The starting design is a 118-residue nanobody modelled against the bacterial toxin RelG. It lies across a strand and neighbouring helices of the target, touching them with both CDR loops and framework.

Target sequence: MAYKLRFAKSAIKDLTELDPPLVRAILRYLHQHVEMSDNPRVEGKALKGKLAEYWRYRIGDYRVLCVIQDNILTVLVIKAGHRKDIYR

Starting design: QVQLVETGGGLVQPGGSLKLSCAASGSVSSFSVTGWYRQAPGKQRELVATMYSDGSTESEDSVKGRFTISRDNAKNTVYLQMNSLKPEDTAVYYCNALDTSGNGGLYWGQGTQVTVSS

A model of the two together, with the target as the first chain:
């Protein structure tokens, strides 16, 4: 059973600030690993410390931070950005 | 590739109403998120209203109670009903769509001018 992909306002804002080809690459990745998959954790990593509730995907030099909500089968994207900027 | 075209802008008096349309070349039911944004001269583009794929909607505080986003899946069109317009609503209004159903993409329309002036 596949997870739904949802986007917080913060993630939509982040995506509007990225170059269009990069946004396409990020969205295609999320589609394949969330919407077309029954396990959103095959790729990515759990974060630690203050960010322990977050799951992180990596697309080249870019990162996507999500909350995986198993009870409602949803991956909620919170942030997307370059690896040097994403944790600010 | 999805193309979005806004229509319905124009000049209106304060207190008036307009209904903006955003016609999509793809199916609007497949969009994960659609939204309306506006940009006044010299200001940053700001979010006005959002619609999610399940049909739920949100309006930003500055327009809550006055602006309503909706869609018509048969016409592949997203709307923004704008009531009780004020001069501060003057801006170029853009629709966007976040589509994850195919190759993916975040698409913007070209914008439609709304001017609220007596």
């Amino acid at each position: 059973m596949a997870y739904k992909l949802r986007f917080a306002k913060s993630a939509i804002k982040d995506l509007t600030e990225l170059d269009p080809p990069l946004v396409r690459a990020i969205l295609r990745y999320l589609h394949q690993h969330v919407e077309m998959s029954d396990n959103p954790r095959v790729e990515g990593k759990a974060l630690k410390g203050k960010l322990a509730e977050y799951w992180r995907y990596r697309i080249g030099d870019y990162r996507v931070l999500c909350v995986i909500q198993d009870n409602i089968l949803t991956v909620l994207v919170i942030k997307a950005g370059h690896r040097k900027d994403i944790y600010r | 590739q999805v193309q979005l075209v806004e229509t319905g802008g124009g000049l209106v008096q304060p207190g008036g109403s307009l209904k903006l349309s955003c016609a999509a070349s793809g199916s609007v039911s497949s969009f994960s998120v659609t939204g309306w944004y506006r940009q006044a001269p010299g200001k940053q583009r700001e979010l006005v209203a959002t619609m999610y794929s399940d049909g739920s909607t949100e309006s930003e505080d500055s327009v809550k109670g006055r602006f309503t986003i909706s869609r018509d899946n048969a016409k592949n069109t997203v709307y923004l009903q704008m009531n009780s317009l004020k001069p501060e609503d003057t801006a170029v209004y853009y629709c966007n769509a976040l589509d994850t159903s195919g190759n993916g993409g975040l698409y913007w329309g070209q914008g439609t001018q709304v001017t609220v002036s007596s």

Numbering runs sequentially along each chain, not by an antibody scheme. In CDR1, V33 rests against target F7 and I12. In CDR3, L98 meets target F7 and L27, T100 hydrogen-bonds to H31 and E35, and L106 covers L15 and T16. From the framework, L47 and E60 engage target K9, and W108 touches T16.

All structures and effects described here are computed, and none is confirmed by experiment. Substitutions are always in the binder, each made on the running best.

## Tryptophan at 105

What does G105W do in CDR3? Predicted binding is far weaker. The glycine only grazes target L27, and with tryptophan the binder finds no reliable pose. The loop may need glycine's small size or backbone freedom. The start remains the running best.

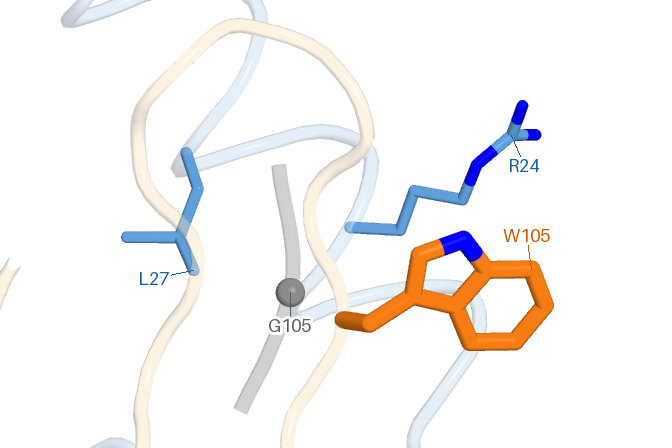
G105W near target R24 and L27, with the old residue gray, the new one orange and target residues blue. The close-ups each come from a single predicted structure, whose polar contacts are dashed; only those that persist from model to model count as bonds in the text.

## Glutamine at 56

Does S56Q in CDR2 matter? The score is essentially unchanged. Serine hardly reaches target R6, while the longer glutamine hydrogen-bonds to it. An extra hydrogen bond is evidently no guarantee of a gain, and serine stays.

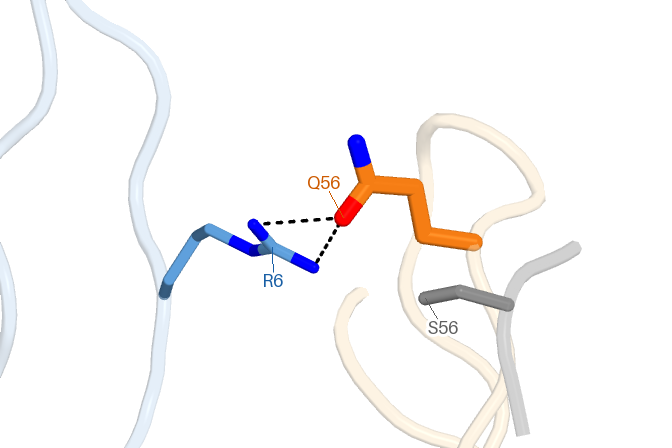
S56Q beside target R6.

## Glutamate at 33

How does V33E in CDR1 fare? It is far superior by the score and becomes the running best. Valine lies against target F7 and I12; glutamate lies against R6 and F7 and hydrogen-bonds to the F7 backbone. Binder S56 and W108 also gain hydrogen bonds, to target R6 and T16. Anchoring to the strand's backbone plausibly steadies this pose.

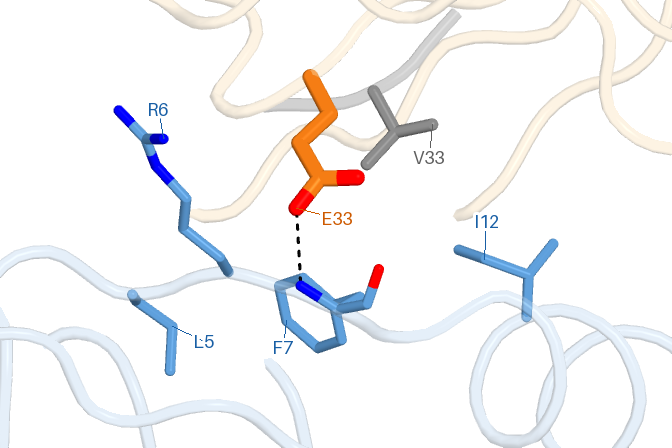
V33E with target L5, R6, F7 and I12.

## Three positions in CDR3

What if L98Y, G102A and G105Y come together? The predicted effect is strongly negative, and they are dropped. Beforehand, L98 sits against target F7 and L27, while the glycines brush R28 and L27; afterwards, no dependable pose emerges. All three add bulk, but their effects cannot be separated.

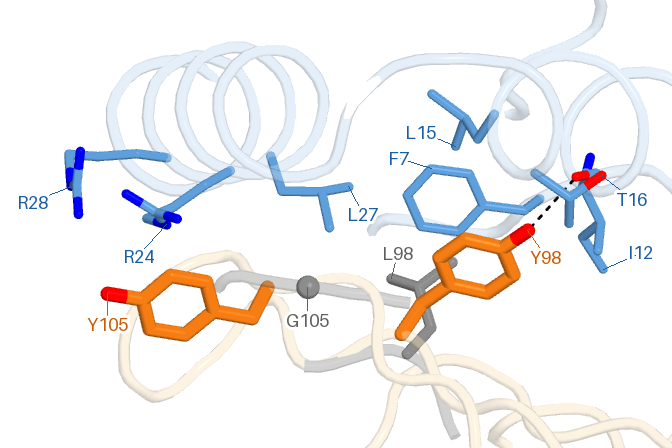
L98Y and G105Y among target F7, I12, L15, T16, R24, L27 and R28.

## Leucine at 31

And F31L, in CDR1? This design is predicted to bind better and takes over as the running best. Neither side chain keeps a steady hold on the target, though binder L98 gains contact with target I12. The benefit may be indirect, through how the loops settle.

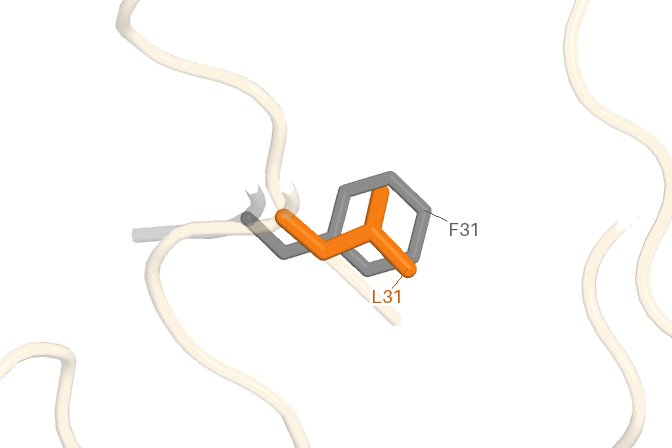
F31L, with no target residue close enough to be drawn.

## One substitution in each CDR

How do E33A, S56G and L106P act together? Predicted binding is much weaker, so none is kept. The original residues hydrogen-bond to the target's F7 backbone and R6 and cover L15 and T16; the new design cannot be placed with confidence. Proline could distort CDR3, but this design does not isolate it.

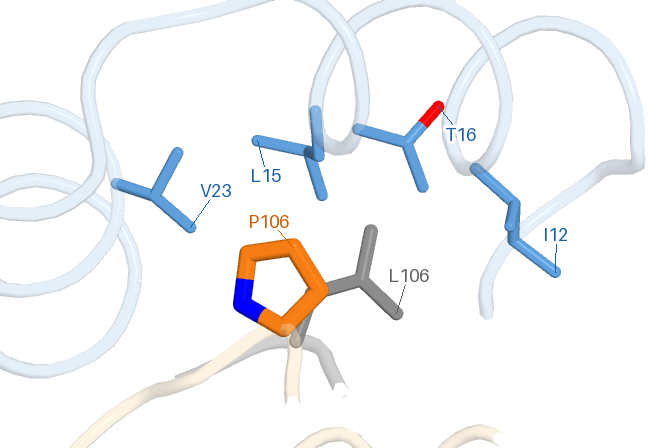
L106P near target I12, L15, T16 and V23.

## Threonine at 105

What happens with G105T? It is far inferior by the score and is set aside. Glycine's light touch on target L27 again gives way to an uncertain pose. Since even a modest side chain has this effect, the position probably needs glycine's flexibility or has almost no room.

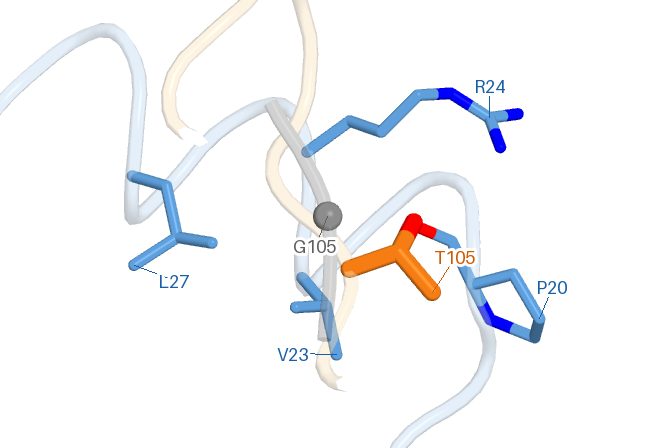
G105T laid onto the earlier design's pose, near target P20, V23, R24 and L27.

## Glutamine at 52

What comes of Y52Q in CDR2? The design is predicted to bind much worse, and tyrosine stays. Both residues lie against target R6, but with glutamine, binder E33 loses its hold on target F7, and L47 leaves target K9. The ring may help position the surrounding interface.

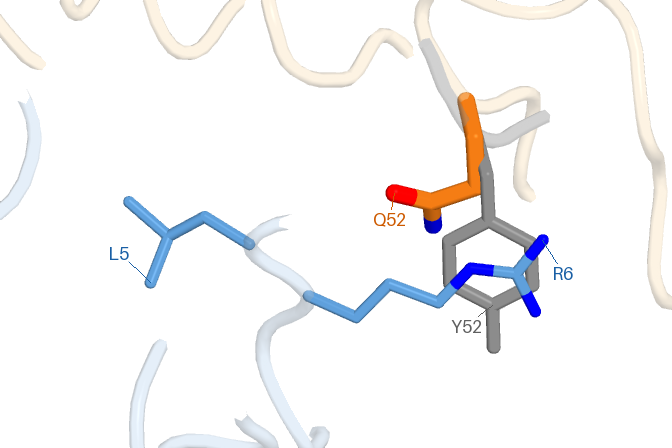
Y52Q with target L5 and R6.

## Phenylalanine at 52

How about Y52F? The predicted effect is negative, though less so than with glutamine, and it is not kept. Contact with target R6 persists, while binder W108 loses contact with target I12. Both ring and hydroxyl seem to count, although the contacts show no specific role for the hydroxyl.

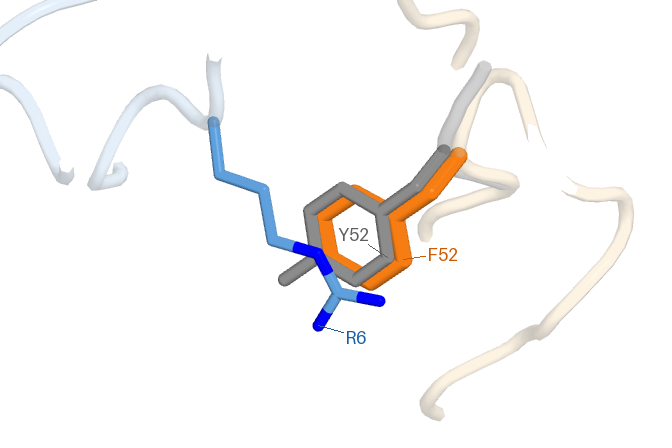
Y52F beside target R6.

## Phenylalanine at 98

What does L98F do in CDR3? Predicted binding is far weaker, so leucine remains. Phenylalanine keeps leucine's contacts with target F7, I12 and L27 and adds L15, but binder T100 comes away from F7. The rigid ring may crowd this hydrophobic patch, so touching more residues need not mean fitting better.

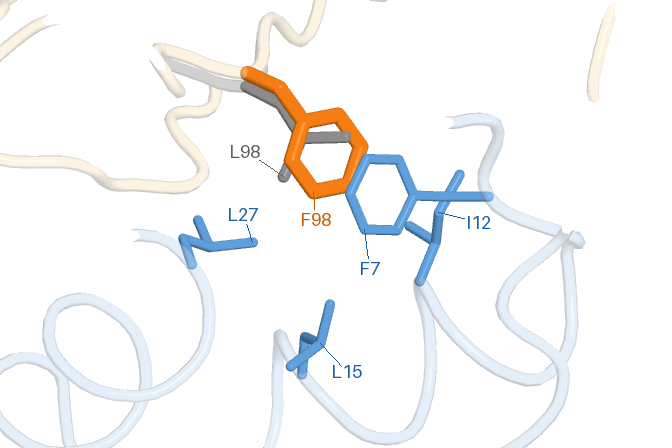
L98F among target F7, I12, L15 and L27.

## Threonine at 101

Does S101T in CDR3 make a difference? The predicted effect is neutral. Threonine, with its extra methyl group, settles against target H31, which serine only skims. That seems to add little, and the running best is unchanged.

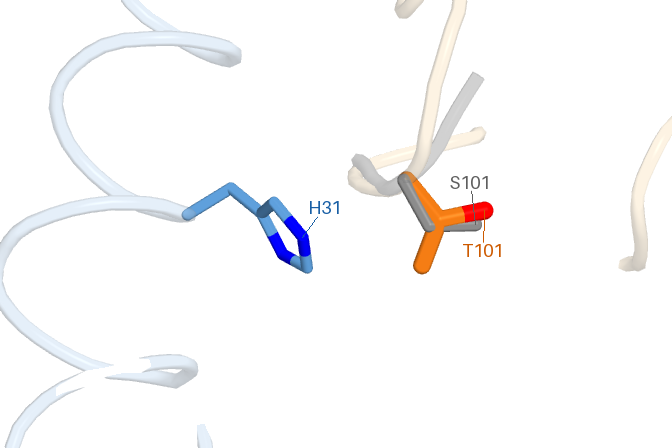
S101T beside target H31.

## Alanine at 56

Where does S56A leave the design? It is about level by the score and is not adopted. The hydrogen bond to target R6 disappears, as does a salt bridge between binder D54 and target K4. Neither appears important in this pose.

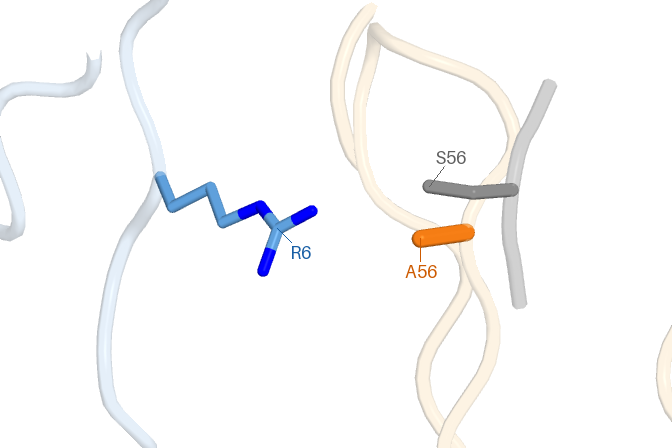
S56A beside target R6.

## Positions 32, 33 and 103

What follows from S32A and E33A in CDR1 with N103D in CDR3? Predicted binding is stronger, making this the running best. The pose shifts. Position 32, previously without a steady partner, now rests on target I12, while position 33 gives up F7 and just brushes I12. Position 103 grazes target R24 and R28 before, and only R24 after.

Binder Y52 moves from target R6 to K9 and I12, and S56 hydrogen-bonds to K9; the L47 contact with K9 and the D54 bridge to K4 are lost. Small side chains may let CDR1 settle onto the helix, though no single substitution can take the credit. Glutamate at 33 thus seems useful for the earlier pose without being essential.

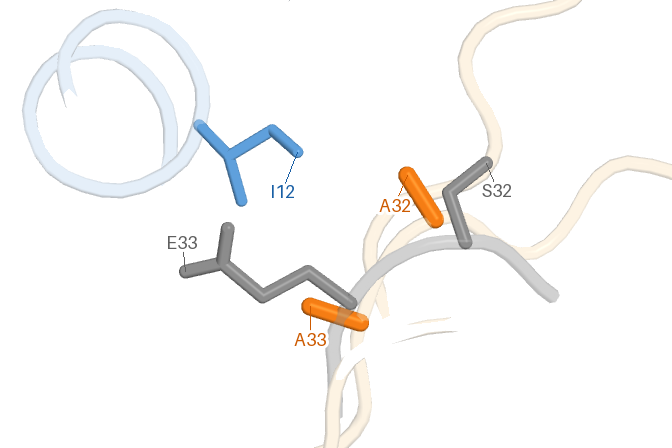
E33A and S32A near target I12, with the old binder laid onto the new pose.

## Aspartate at 106

How does L106D in CDR3 turn out? It is predicted to bind far worse and is discarded. Leucine covers target T16 and V23, whereas aspartate meets P20 and V23. A charge probably sits poorly on this largely nonpolar surface.

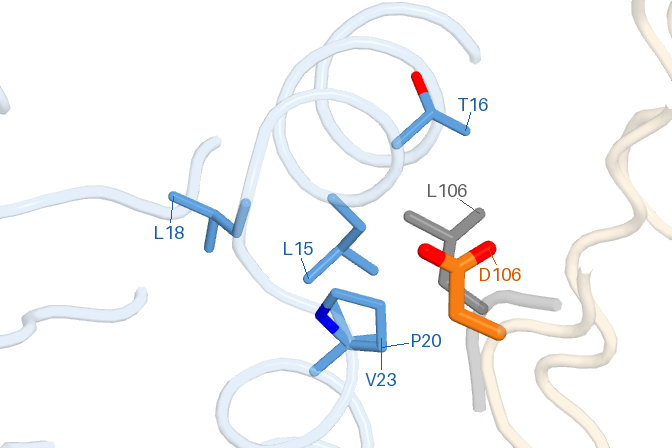
L106D near target L15, T16, L18, P20 and V23.

## Positions 32, 99 and 100

What about A32M in CDR1 with D99N and T100I in CDR3? The combination is much inferior by the score and is not carried forward. Position 32 trades target I12 for L5, F7 and H31, while position 99 still only skims L27. Position 100 loses F7 and its backbone hydrogen bond to H31, instead leaning on L27 and H31, and binder L98 leaves target T16. The larger side chains may push the binder out of register, but no one cause is isolated.

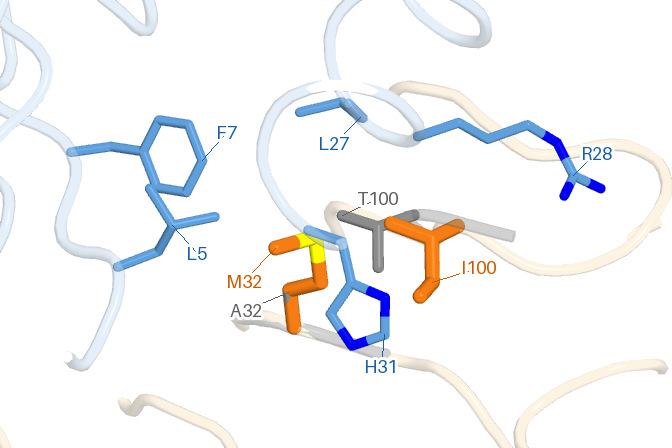
T100I and A32M near target L5, F7, L27, R28 and H31, with the old binder laid onto the new pose.

## Glutamine at 58

Does E58Q in CDR2 change anything? Predicted binding is about the same, and glutamate stays. Its salt bridge to target K13 vanishes, and glutamine finds no steady partner. Perhaps competition from water makes the bridge worth little.

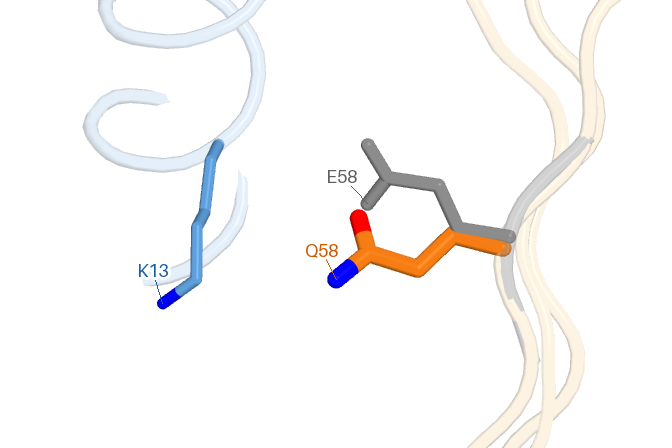
E58Q beside target K13.

## What RelG asks of a binder

The best design overall carries F31L, S32A, V33A and N103D. It has a confidently modelled interface and is predicted to bind far better than the start.

Final design: QVQLVETGGGLVQPGGSLKLSCAASGSVSSLAATGWYRQAPGKQRELVATMYSDGSTESEDSVKGRFTISRDNAKNTVYLQMNSLKPEDTAVYYCNALDTSGDGGLYWGQGTQVTVSS

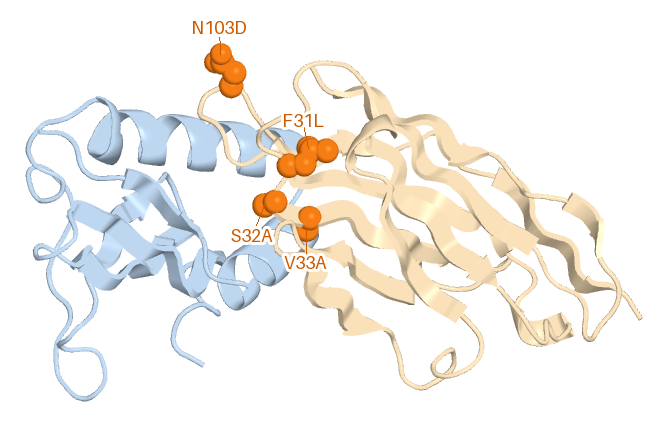
The final complex, with the target pale blue, the binder pale orange and side chains that differ from the start as orange spheres.

The predictions favor compact nonpolar contact with the target's helices: leucine at binder position 98 against I12, L15 and T16, and leucine at 106 against T16 and V23. They favor tyrosine at 52, which ends up against target K9 and I12, and, as part of a combination, alanines at 32 and 33. Binder T100 rests on target F7, and the backbones of T100 and G102 hydrogen-bond to target H31. Polar contacts from binder positions 56 and 58 look negotiable, though 56 is varied only in the earlier pose.

The predictions argue against replacing glycine at 105 or tyrosine at 52, against an aromatic ring at 98, and against a negative charge at 106.